# Mutations in a nanobody directed at a DUF1428 protein

The surface covered by the nanobody was a helical face of a DUF1428 domain-containing protein from Rhodobacterales, together with the adjoining loop and strands. It presented aromatic side chains interspersed with charged and polar ones.

Target sequence: MDFIDCMLAPVDATRLDAYKDFAAKVDAAFIKHGALEVVDCLAEDVPDGEVTSLPKAVALKEGEVVGFAWIRWPSREVRDAAYEKVFSEDPSLNEFPFDGKRMIFGGFTPIVDLMAN

Starting nanobody sequence: DVQLVESGGGLVQPGGSLRLSCAASGRTISAYTMGWFRQAPGKEREFVVAIRFNGSTYDAVSLEGRFTISRDNAKNTVYLQINSLRPEDTAVYYCASPGKFTFRPLTSPEDYAYWGQGTLVTVSS

All structures and effects described here were computed with a structural model and, although plausible, have not been verified by measurement. Residues are numbered sequentially along each chain, not by an antibody scheme.

Initially, the binder's CDR1 lay against target Glu84, Phe87, Ser88 and Asn94. CDR2 reached target Phe87, Phe96 and Lys101, while CDR3 met target Asp5, Tyr83, Phe105 and Gly106. Each variant was compared with the parent sequence, meaning the best design up to that point.

## Y32W

Y32W in CDR1 was predicted to be harmless but brought no gain, and the parent sequence was kept. Tryptophan still packed against target Glu84 but lacked the tyrosine's hydrogen bond to it, suggesting that this bond was dispensable.

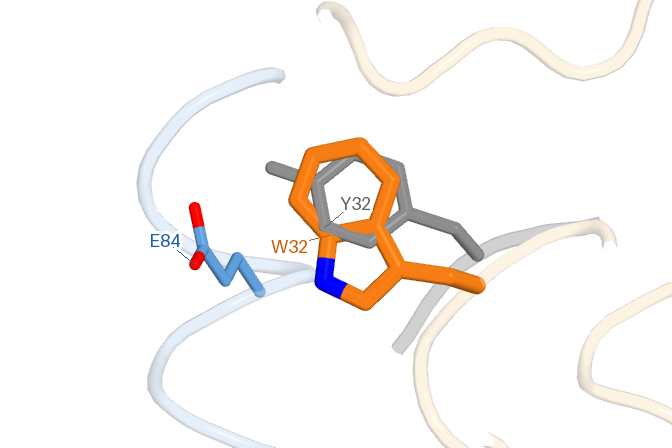
Y32W beside target Glu84, with the old side chain gray, the new one orange and target residues blue. The close-ups each come from a single predicted structure, whose polar contacts are dashed; a bond that most other predictions lack is treated as absent in the text.

## S30L

The CDR1 mutation S30L was predicted to improve binding and was carried forward. Serine had hydrogen-bonded to the backbone of target Phe87 and touched Asn94. Leucine rested against target Pro91 and Asn94, with a backbone hydrogen bond to the latter. Added nonpolar contact may explain the gain, although the interface also shifted: binder Arg71 bonded to target Asn94, and binder Ala31 and Phe53 left target Phe87.

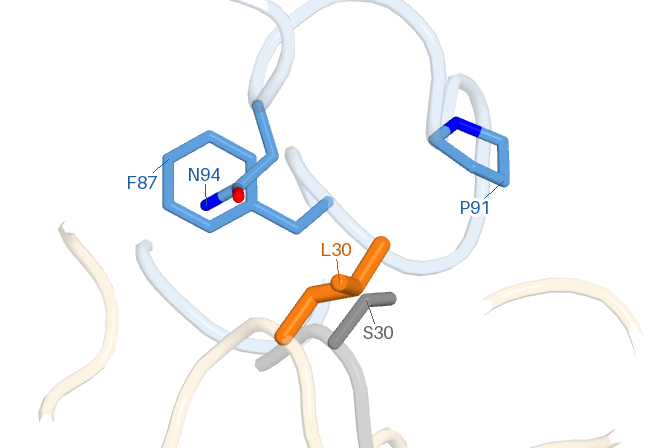
S30L with target Phe87, Pro91 and Asn94.

## F101I

F101I in CDR3 left predicted binding about the same and was not retained. Phenylalanine had lain against target Arg79, Asp80 and Tyr83. Isoleucine kept the last two contacts and formed a backbone hydrogen bond to target Arg76, while binder Phe103 took up the contact with Arg79. An aromatic ring seemed optional here.

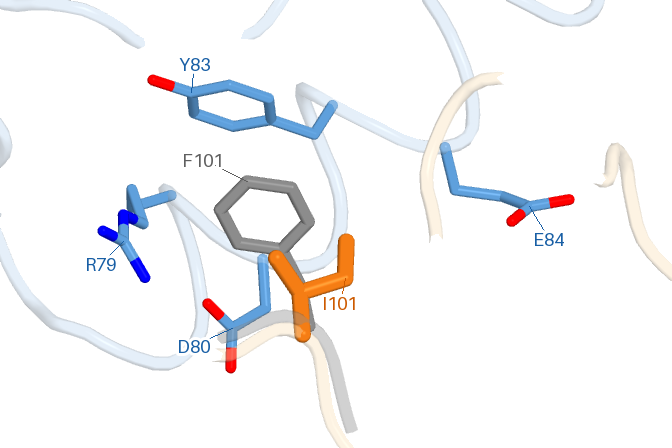
F101I with target Arg79, Asp80, Tyr83 and Glu84.

## L30D

L30D was predicted to impair binding severely and was discarded. Leucine had contacted target Pro91 and Asn94, whereas the aspartate variant could not be placed reliably on the target. The cost of withdrawing a carboxylate from water at a partly nonpolar site is one possible reason.

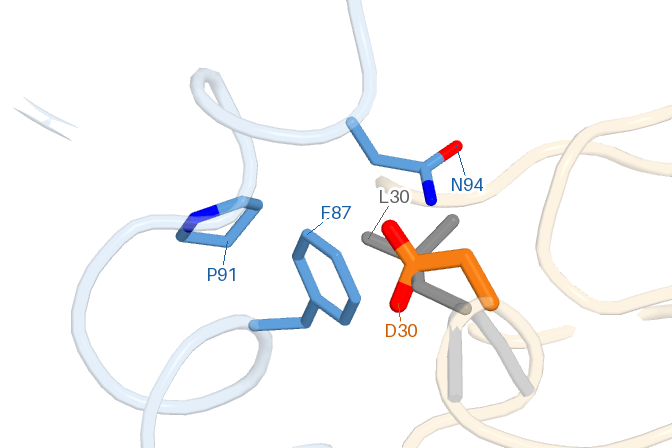
L30D laid onto the earlier design's pose, with target Phe87, Pro91 and Asn94.

## F53L

By the score, F53L in CDR2 was far inferior to the parent sequence. Phenylalanine had packed against target Phe105, with its backbone bonded to target Asn94; leucine yielded no dependable pose. Hydrophobicity alone was apparently insufficient, and the ring's size or flat shape may have mattered.

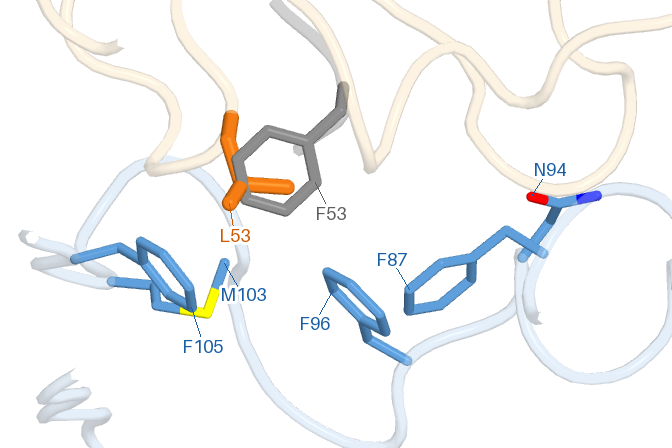
F53L with target Phe87, Asn94, Phe96, Met103 and Phe105.

## A31P

A31P in CDR1 was predicted to be helpful and joined S30L in the parent sequence. Alanine had touched only target Glu84, while proline also reached Tyr83 and Phe87. Its ring probably suited these aromatic neighbors and may have stiffened the loop. Binder Leu30 moved from target Pro91 to Phe87, and binder Asn54 gained a backbone hydrogen bond with target Lys101, although binder Leu30 and Phe53 lost theirs to target Asn94.

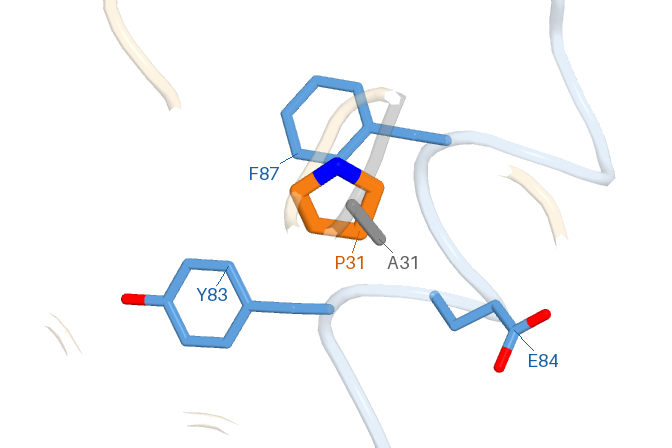
A31P with target Tyr83, Glu84 and Phe87.

## L30W

L30W was predicted to be harmful and was set aside. Tryptophan kept leucine's contacts with target Phe87 and Asn94 and added Leu93 and Phe96, but binder Asn54 parted from target Met103. The bulky ring may have disturbed the neighboring CDR2, so wider contact did not mean a better fit.

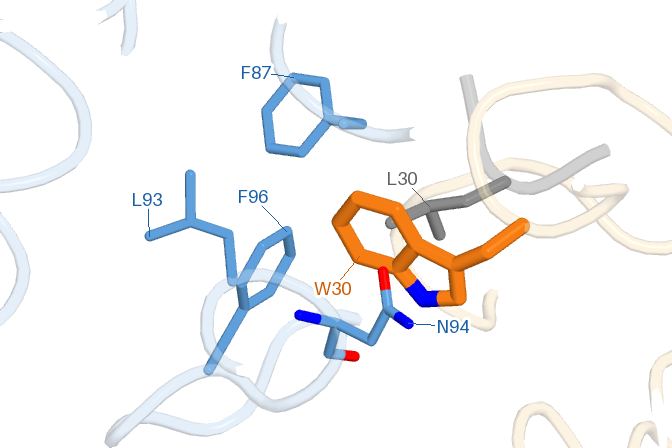
L30W with target Phe87, Leu93, Asn94 and Phe96.

## F103I

The CDR3 variant F103I was inferior by the score. Phenylalanine had spanned target Arg79 and Tyr83 on the helix and Phe105 and Gly106 on the strand. Isoleucine held only the strand contacts, presumably because it was too short to bridge the two.

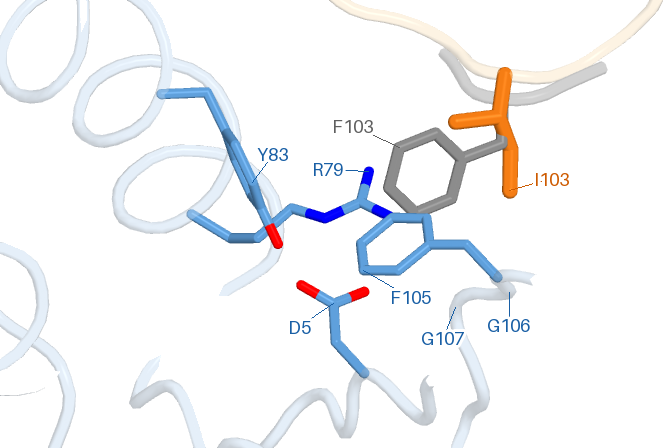
F103I with target Asp5, Arg79, Tyr83, Phe105, Gly106 and Gly107.

## L30S

The reversion L30S was predicted to impair binding, so leucine stayed. Serine replaced packing on target Phe87 and Asn94 with hydrogen bonds to both. Binder Pro31 lost target Tyr83, and binder Asn54 lost target Lys101 and Met103. The advantage of leucine over serine thus persisted beside proline.

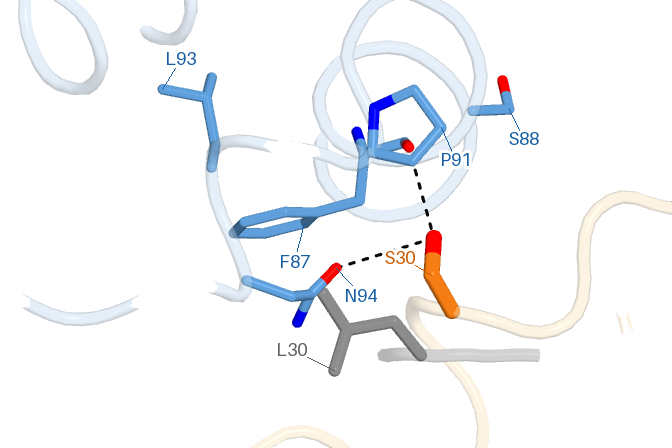
L30S with target Phe87, Ser88, Pro91, Leu93 and Asn94.

## K100Y

K100Y in CDR3 was predicted to be very harmful and was rejected. Lysine had made no persistent contact with the target, yet the tyrosine variant had no reliable pose. The contacts do not explain this, though an effect on loop shape or on attraction to the acidic target is conceivable.

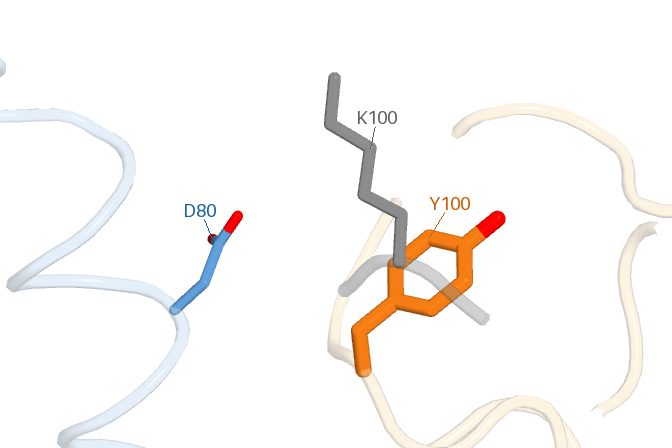
K100Y with target Asp80.

## L30Y

L30Y proved inferior to the parent sequence by the score. Tyrosine packed on target Phe87 and Asn94, as leucine had, and added a hydrogen bond to the Asn94 backbone. However, binder Asn54 lost its hold on target Lys101 and Met103. As with tryptophan, a large ring seemed to come at the expense of CDR2.

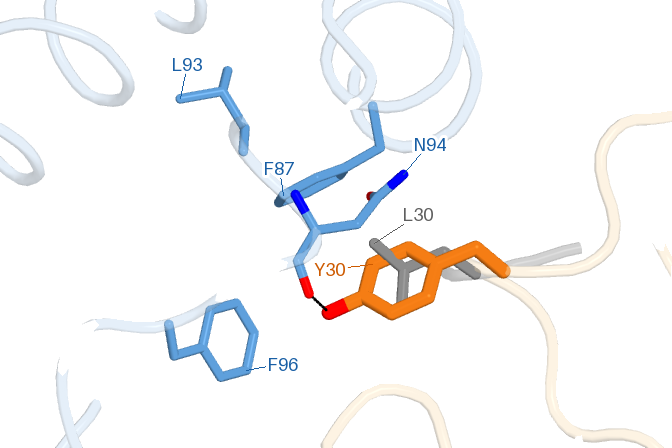
L30Y with target Phe87, Leu93, Asn94 and Phe96.

## R52Q

R52Q in CDR2 was predicted to improve binding and was added to the parent sequence. Arginine had only grazed target Phe105, and glutamine made no lasting target contact, but binder Phe103 gained contact with target Asp5. A shorter, neutral residue may have let the loops settle, although the contacts offer only a weak explanation.

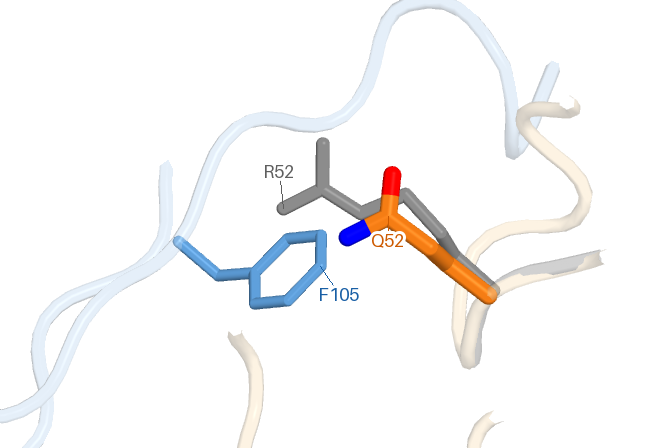
R52Q with target Phe105.

## T102K

The CDR3 mutation T102K was predicted to be harmful and was dropped. Threonine had brushed target Arg76, and lysine placed a positive charge close to that arginine. Repulsion plausibly explains why binder Phe101 lost its backbone hydrogen bond to Arg76. Binder Asn54 also stopped packing on target Gly100.

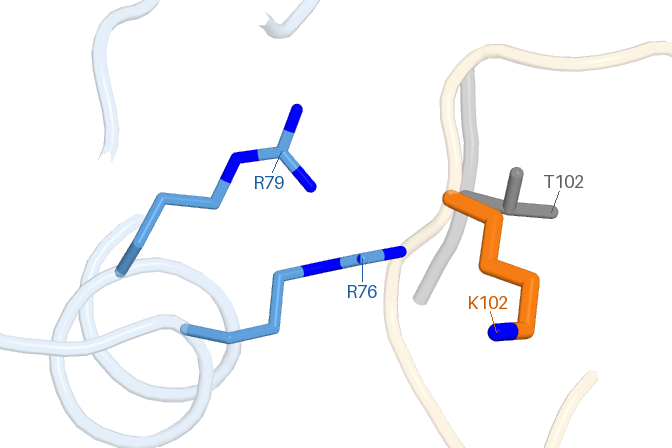
T102K with target Arg76 and Arg79.

## P31S

P31S was predicted to impair binding greatly, and proline was retained. Serine bonded to the backbone of target Tyr83 and still touched Glu84, but gave up proline's packing on Tyr83 and Phe87. Binder Arg27 and Thr28 lost target Glu84, and binder Leu30 lost target Phe87. New bonds from binder Phe53 and Arg71 to target Asn94 did not compensate, consistent with proline holding CDR1 against the helix.

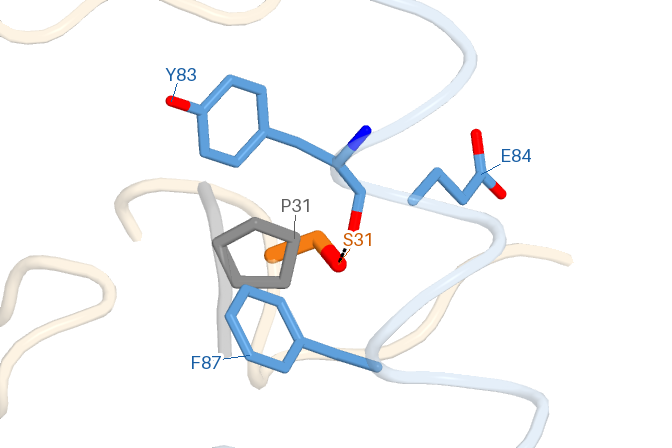
P31S with target Tyr83, Glu84 and Phe87.

## R27P

The score placed R27P in CDR1 far below the parent sequence. Arginine had lain against the oppositely charged target Glu84, whereas proline had no stable contact. Binder Thr28 lost its backbone hydrogen bond to Glu84, and binder Leu30 and Phe53 both left target Phe87. Proline may have distorted the loop here, besides removing a favorable charge.

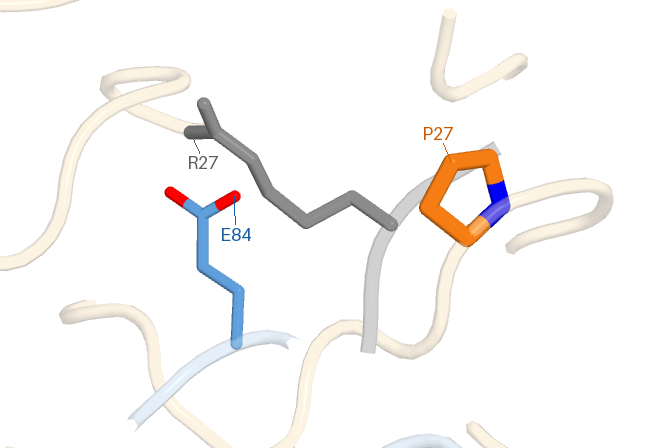
R27P with target Glu84.

## N54W

N54W in CDR2 was predicted to be strongly harmful and was not kept. Asparagine had hydrogen-bonded to the backbone of target Gly100 and Met103. Tryptophan lost both bonds, though it packed on Gly100, Met103 and Phe105 and kept the backbone bond with target Lys101. Binder Arg27 and Thr28 also lost target Glu84. This stretch of exposed backbone apparently preferred a small polar partner.

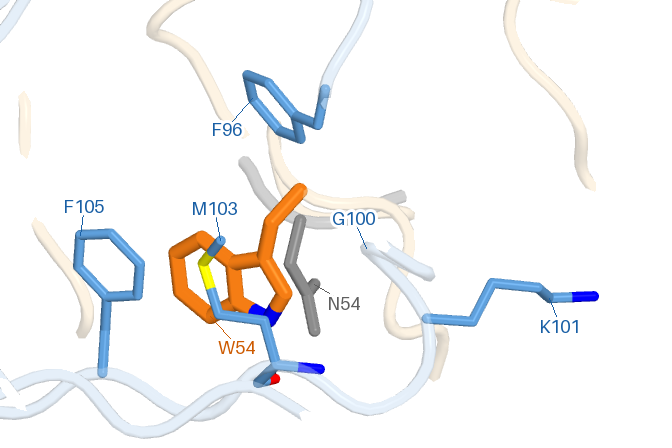
N54W with target Phe96, Gly100, Lys101, Met103 and Phe105.

## L30I

L30I was inferior by the score, leaving leucine in place. Both isomers contacted target Phe87 and Asn94, but with isoleucine, binder Arg27 and Thr28 lost target Glu84 and binder Phe101 lost its bond to target Arg76. Branching nearer the backbone may have altered how the loop sat.

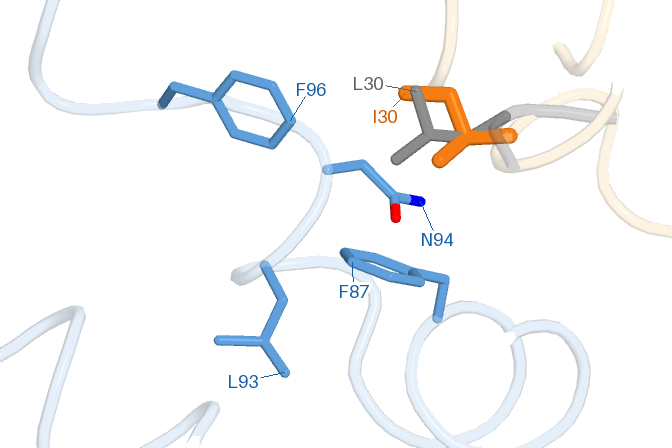
L30I with target Phe87, Leu93, Asn94 and Phe96.

## T28S

T28S in CDR1 was predicted to impair binding substantially and was rejected. Threonine had packed on target Ser88, with its backbone bonded to Glu84. Serine made only glancing contact with target Phe87 and Ser88, and binder Phe53 lost Phe87. The missing methyl group may have helped to seat the loop.

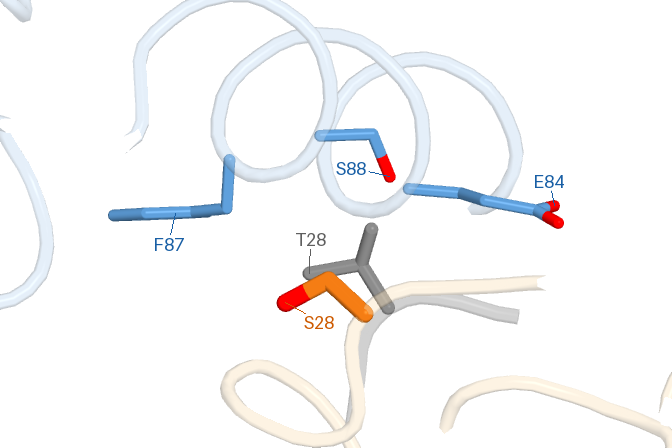
T28S with target Glu84, Phe87 and Ser88.

## The resulting design and the target's preferences

The best design, S30L+A31P+R52Q, was far superior to the starting nanobody by the score, and its interface was predicted with moderate confidence.

Final sequence: DVQLVESGGGLVQPGGSLRLSCAASGRTILPYTMGWFRQAPGKEREFVVAIQFNGSTYDAVSLEGRFTISRDNAKNTVYLQINSLRPEDTAVYYCASPGKFTFRPLTSPEDYAYWGQGTLVTVSS

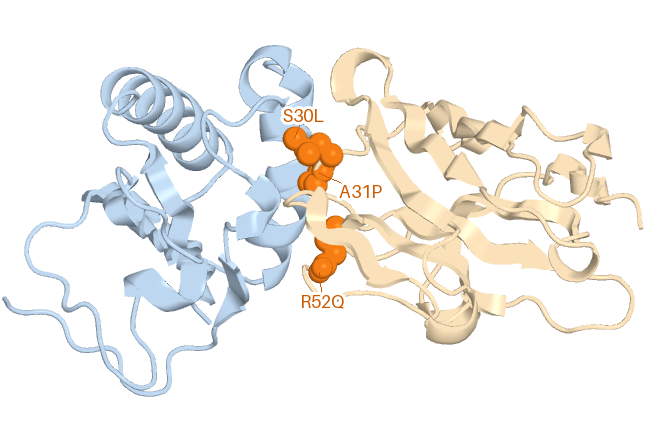
The final complex, with the target pale blue, the binder pale orange and side chains that differ from the start as orange spheres.

The predictions favored a CDR1 fitted closely to the target helix bearing Tyr83, Glu84, Phe87 and Ser88. This meant arginine at binder position 27, threonine at 28, the medium-sized, nonpolar leucine at 30 and proline at 31. In CDR2, they favored an aromatic ring at 53, set among target Phe87, Phe96, Met103 and Phe105, an asparagine at 54 to bond with the target backbone, and glutamine over arginine at 52. In CDR3, they favored phenylalanine at 103 to bridge helix and strand, and lysine over tyrosine at 100. Binder positions 32 and 101 tolerated tryptophan and isoleucine, respectively.

The predictions disfavored polar, aromatic or beta-branched residues at binder position 30, proline at 27, serine at 28 or 31, smaller aliphatic residues at 53 or 103, a bulky ring at 54 and a positive charge beside target Arg76. Overall, they favored side chains that let all the loops sit on the target together over those that added local contacts at a neighbor's expense.